Interviewer: We have a nanobody against a thioester reductase (TE) domain-containing protein from Actinomycetota.

The target sequence is: MIAEALAGKRVAVTGATGFLGTALVERLLRSVPDCELVLLVRPGRRASAADRARREIFRNDCFDRLRSEVGDRFDAEVERRVRVVAGDVAVDGLGLGDEDRPLFASADVVVHSGGRELRLARRHRSRGQSPRSGAGGRPAS

The starting design is: QVQLQESGGGLVQPGGSLRLSCAASGSISSFFSLGWYRQPPGKQREWVATIISNGRTNYADSVKGRFAISRDNAKNTVYLQMNDLKPEDTAVYYCNAQRAFGASWGQGTQVTVSS

With residues numbered sequentially along each chain, how does it sit?

Designer: Everything said here about binding, structures and outcomes alike, is computed rather than measured. The binder's CDR3 runs along the target's V82–V84 strand, with F101 against the helices bearing A50, R54, F58 and V78. In CDR1, F32 lies across the target's E36, V38 and R80–R83. In CDR2, R56 forms a salt bridge with target D108, while framework residues Y37 and W47 meet target E99 and P102.

Interviewer: What does S33→A/A103→S do?

Designer: Predicted affinity is higher, and this mutant becomes the working design. Position 33 in CDR1 only grazes target L103 either way. In CDR3, A103 hardly reached target R83, whereas serine's hydroxyl hydrogen-bonds to target E99. The binder's N58 and W105 also gain hydrogen bonds. Serine plausibly helps, but neither mutation is tested alone.

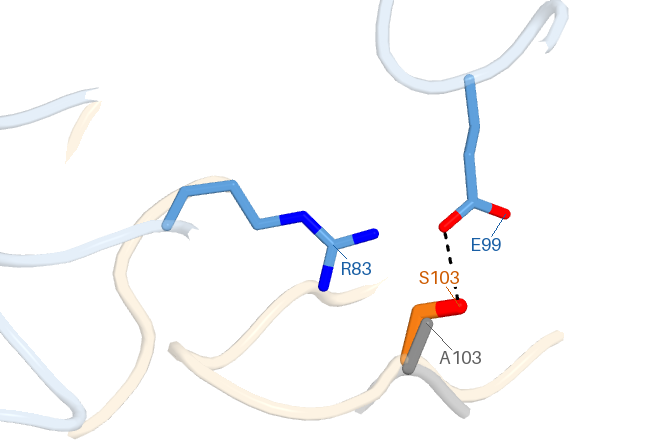
A103→S near target R83 and E99, with the old side chain gray, the new one orange and target residues blue. Throughout, dashed lines are the polar contacts of just the one model drawn; a bond that most other predictions lack is treated as absent in the text.

Interviewer: And R99→K/F101→I, both in CDR3?

Designer: By the model, it is less likely to bind. Lysine keeps arginine's contacts with target E79 and R83. Isoleucine retains target A50, R54 and V84 but loses phenylalanine's reach to F58, V78 and E79. An underfilled pocket is my inference, though the mutations come together.

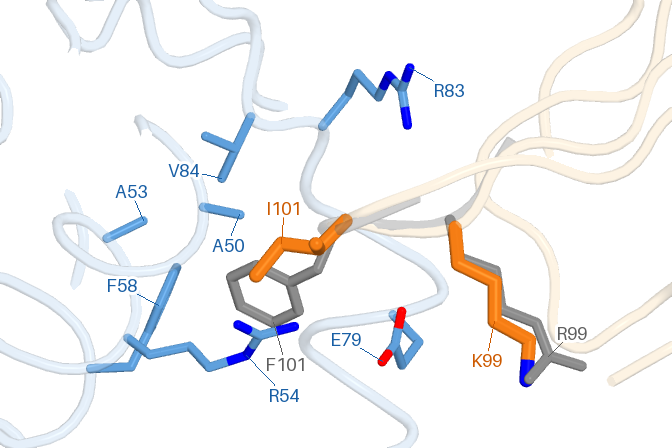
R99→K/F101→I with target A50, R54, F58, E79, R83 and V84.

Interviewer: What about R56→Q/N96→R?

Designer: Predicted affinity is far lower, and the model cannot place the binder reliably. R56 had its salt bridge to target D108 and a hydrogen bond to the S106 backbone; N96 in CDR3 just brushed target E99. Glutamine cannot supply the charge, and arginine at 96 adds bulk, so either could contribute.

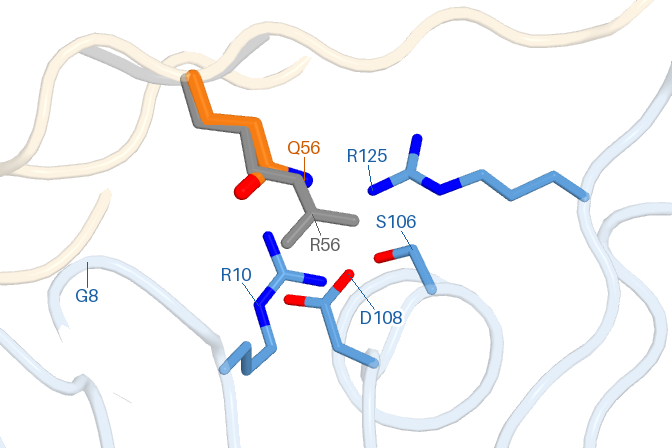
R56→Q, laid onto the earlier design's pose, near target R10, S106 and D108.

Interviewer: How does F32→S/R56→L fare?

Designer: This one is much less likely to bind, by the model, and no dependable pose emerges. It removes both the ring spread over target V38 and R80–R83 and the charge paired with target D108. Their separate costs cannot be read from this mutant.

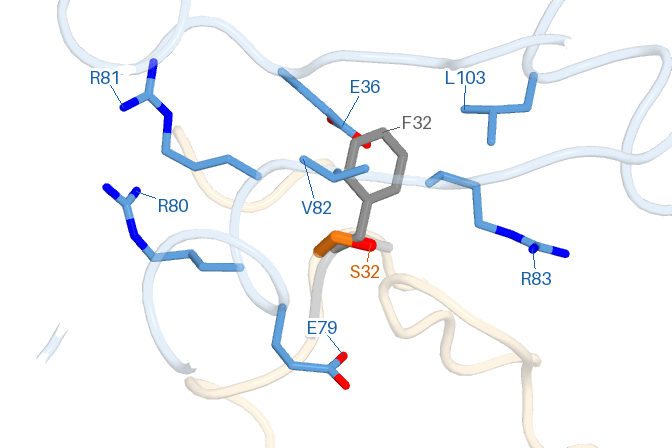
F32→S with target E36, R80, R81, V82 and R83.

Interviewer: What happens with Q98→H?

Designer: It gives higher predicted affinity and is carried forward. This CDR3 glutamine lay against target R83 and hydrogen-bonded to the E99 backbone. Histidine contacts R83, E99 and L103 and hydrogen-bonds to E99 itself. A compact ring with polar nitrogens seems to suit this partly charged, partly greasy spot.

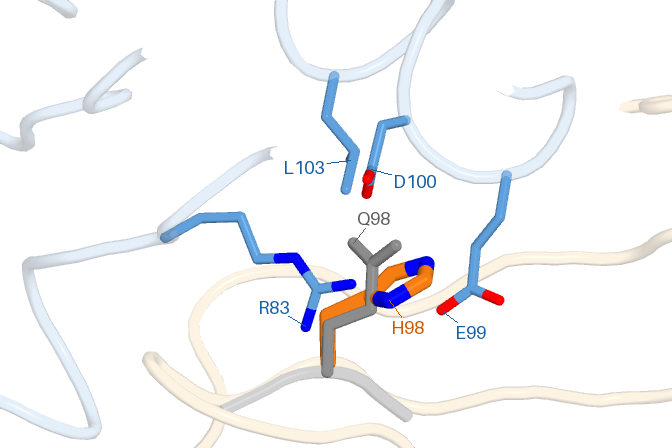
Q98→H with target R83, E99, D100 and L103.

Interviewer: And R56→L alone?

Designer: Predicted affinity is much lower. Leucine merely rests on target S106, giving up the backbone hydrogen bond there and the D108 salt bridge, and the binder shifts. Arginine's polar links apparently outweigh any repulsion from the target's nearby R10 and R125.

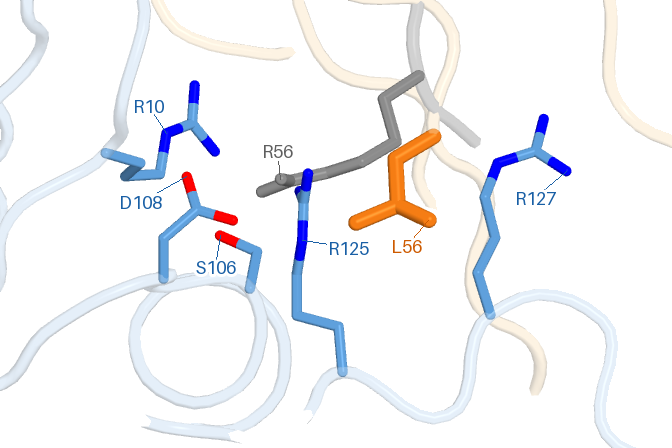
R56→L with target R10, S106, D108 and R125.

Interviewer: What does the model make of F32→L/R56→Y?

Designer: It finds the mutant far less likely to bind. Of the broad target patch under F32, leucine keeps only R83, adding E36. Tyrosine lands on target P102, with no bridge to D108. The pose moves, and binder Y37 loses its hydrogen bond to target E99. Both mutations may share the blame.

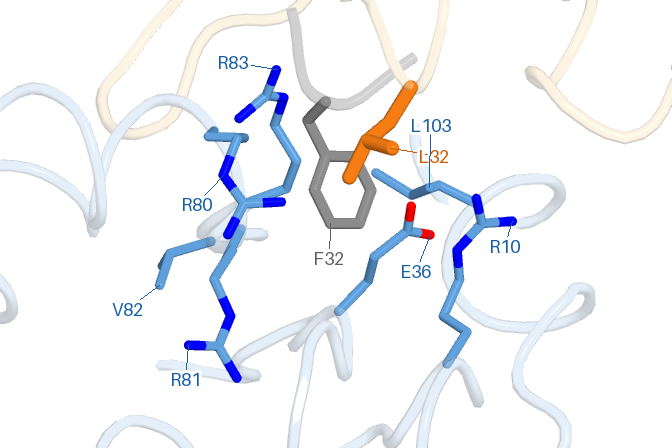
F32→L with target R10, E36 and R80–R83.

Interviewer: How about S30→Y in CDR1?

Designer: That brings lower predicted affinity. Serine and tyrosine both only skim target E79 and R80, so the ring finds no real partner. Binder A100 loses a backbone hydrogen bond with E79, but the contacts do not show why.

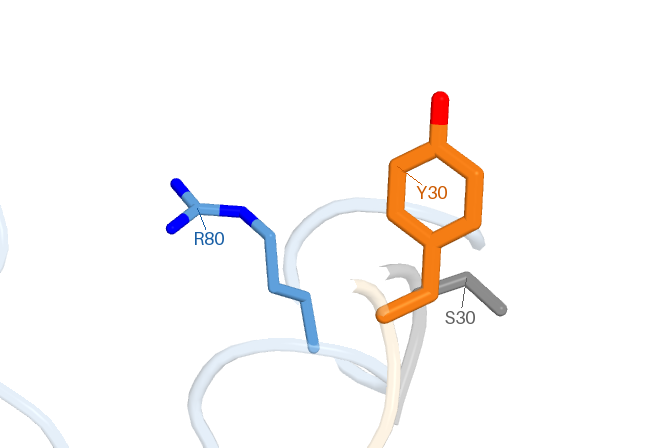
S30→Y beside target R80.

Interviewer: And I52→F/R99→G?

Designer: The model rates this more likely to bind, and it becomes the working design. In CDR2, isoleucine touched target R10; phenylalanine also covers L103 and S106. Glycine gives up arginine's contact with target E79 but keeps the backbone hydrogen bond to R83. Binder R45 gains a salt bridge to target D98. The larger ring may fill space better, or glycine may let the loop settle; their effects are not separated.

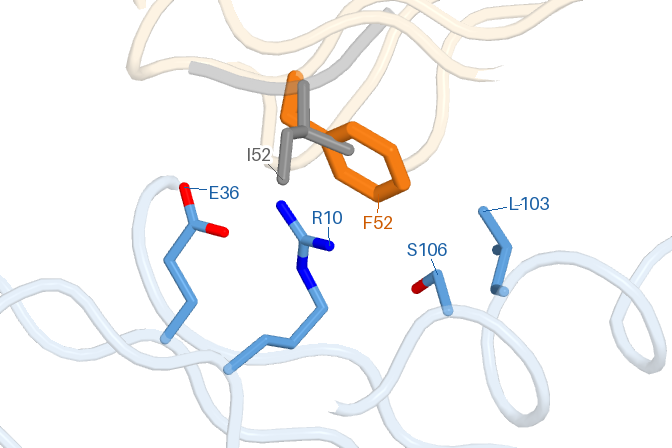
I52→F with target R10, E36, L103 and S106.

Interviewer: What comes of F32→Y?

Designer: Predicted affinity is about the same, so the working design keeps phenylalanine. Tyrosine still covers target R80–R83, loses V38 and adds hydrogen bonds to R10 and the L37 backbone. The shared ring seems to matter most, as the extra bonds bring no clear gain.

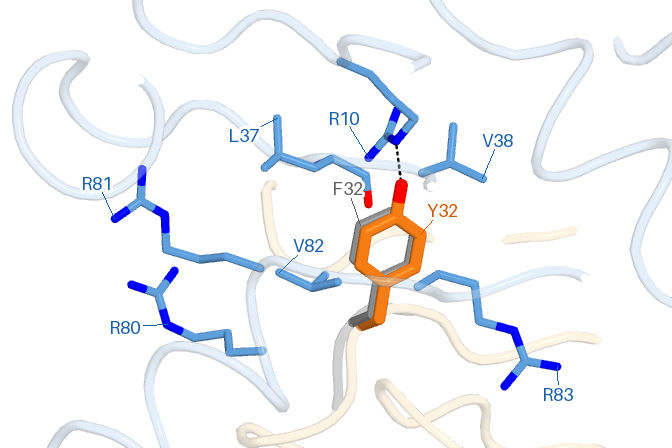
F32→Y with target R10, L37, V38 and R80–R83.

Interviewer: And G102→S in CDR3?

Designer: By the model, it is about as likely to bind, and glycine stays. Both residues hydrogen-bond to target R83 through the backbone, which may explain the tolerance. The salt bridge from binder R45 to target D98 disappears without evident cost.

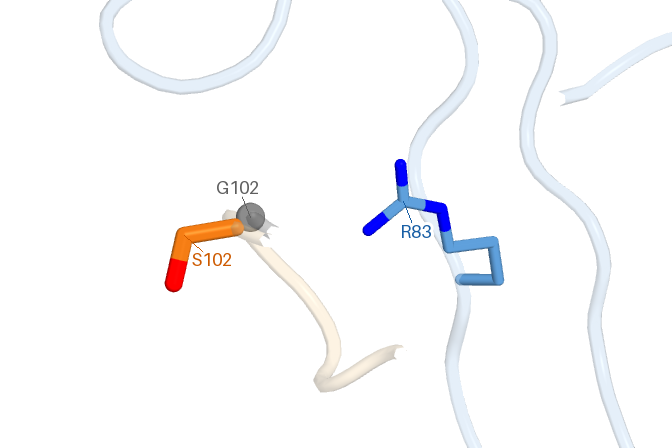
G102→S beside target R83.

Interviewer: What about F31→D/F101→Y?

Designer: Here predicted affinity is far lower. Position 31 in CDR1 has only glancing contact with target E79 and R80 either way, yet neighbouring F32 loses target R80 and R81. Tyrosine at 101 loses target A53 and F58. Its hydroxyl may fit the largely nonpolar pocket poorly, or aspartate may unsettle CDR1.

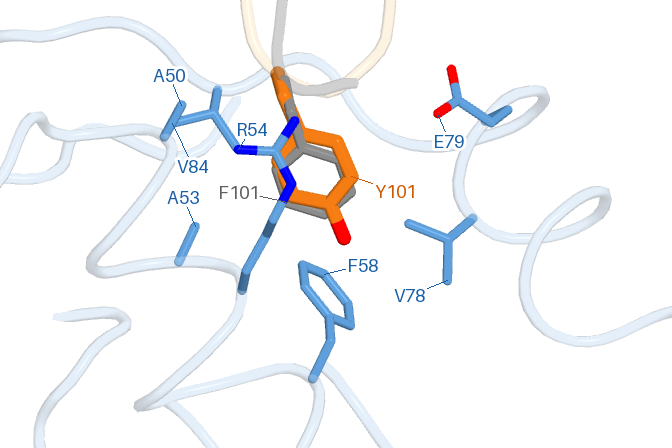
F101→Y with target A50, A53, R54, F58, V78 and V84.

Interviewer: How does H98→R compare?

Designer: The model makes it much less likely to bind. Arginine still meets target R83 but loses histidine's packing on E99 and L103, bonding only to the E99 backbone, as glutamine did. No salt bridge forms. I infer that long, flexible side chains fit less well, and that a positive charge beside R83 adds a penalty.

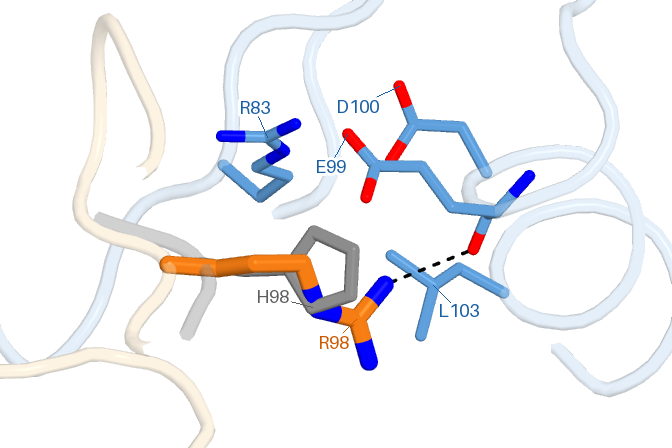
H98→R with target R83, E99, D100 and L103.

Interviewer: And G99→P?

Designer: Predicted affinity ends up much lower. The backbone hydrogen bond to target R83 survives, but binder H98 loses its bond to target E99, and F32 its contact with target R80. Arginine, lysine and glycine all have freer backbones, so proline's rigidity may distort the loop.

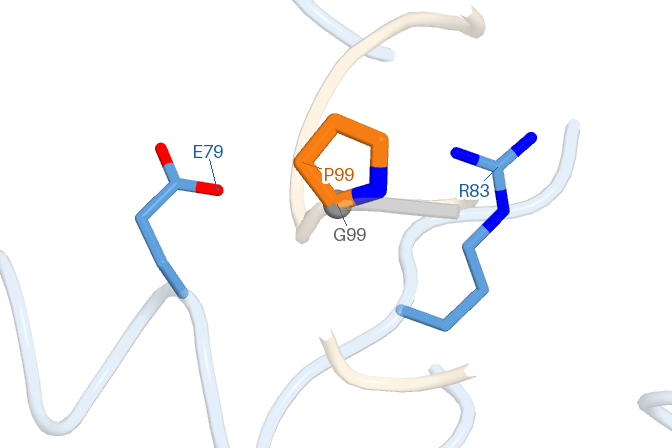
G99→P near target E79 and R83.

Interviewer: What does N54→T/Y59→W do in CDR2?

Designer: It leaves predicted affinity essentially unchanged and is not kept. Asparagine was only in passing contact with target G8, R10 and E36; threonine packs against E36 and hydrogen-bonds to it. Tyrosine had no consistent partner, while tryptophan reaches target G128, S130 and G137. That glycine-rich tail may be too mobile to reward contact.

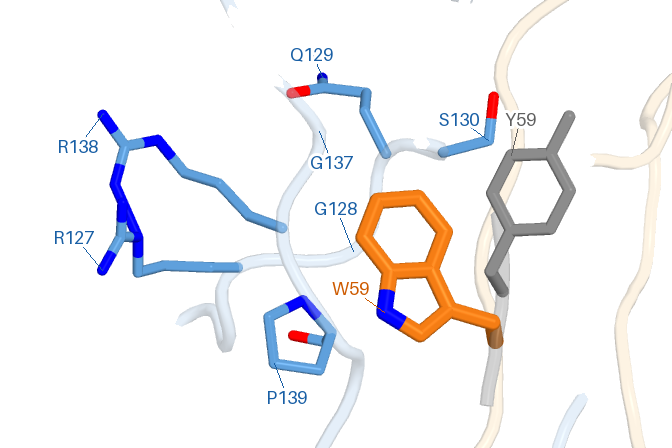
Y59→W with target G128, S130 and G137.

Interviewer: And F32→L alone?

Designer: By the model, it is far less likely to bind. Leucine keeps target E36 and R83 but loses V38, R80–V82 and the backbone bond with E79. Binder H98 also lets go of target E99. Since tyrosine is tolerated, this shows a likely need for a broad, flat ring, beyond simple hydrophobicity.

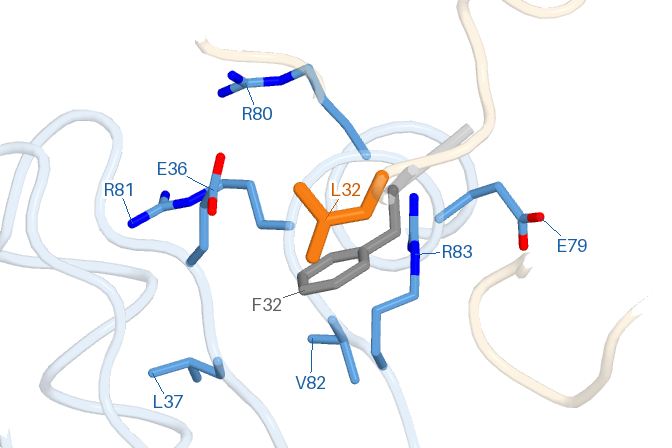
F32→L with target E36, E79 and R80–R83.

Interviewer: Which design comes out best overall?

Designer: The one carrying S33→A/I52→F/Q98→H/R99→G/A103→S. Its predicted affinity is far higher than the starting design's, and the model is confident of its interface.

Its sequence is: QVQLQESGGGLVQPGGSLRLSCAASGSISSFFALGWYRQPPGKQREWVATIFSNGRTNYADSVKGRFAISRDNAKNTVYLQMNDLKPEDTAVYYCNAHGAFGSSWGQGTQVTVSS

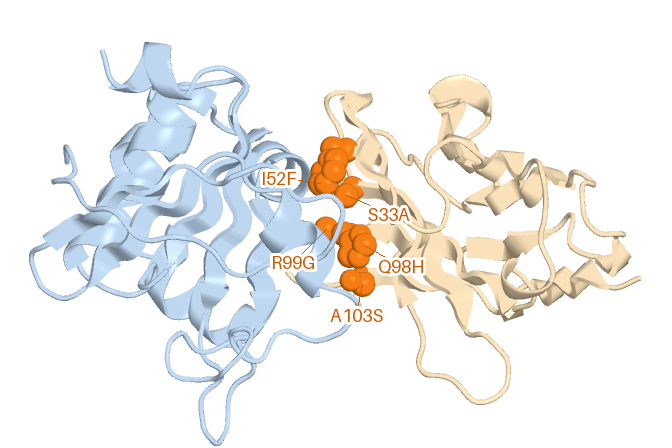
The whole final complex, with the target pale blue, the binder pale orange and side chains that differ from the start as orange spheres.

Interviewer: So what does this target want from a binder?

Designer: The predictions favor an aromatic ring at binder position 32 over target R80–R83, arginine at 56 for target D108, and histidine at 98 among target R83, E99 and L103. CDR3 should hold its backbone bonds along target R83 and V84, with glycine or serine at 102. On evidence from paired mutations, they also favor phenylalanine at 101 in the pocket by target F58, phenylalanine at 52, glycine at 99 and serine at 103.

They disfavor leucine at binder position 32, losing the charge at 56, arginine at 98, proline at 99 and tyrosine at 30. Extra contacts with the target's tail bring no clear predicted benefit.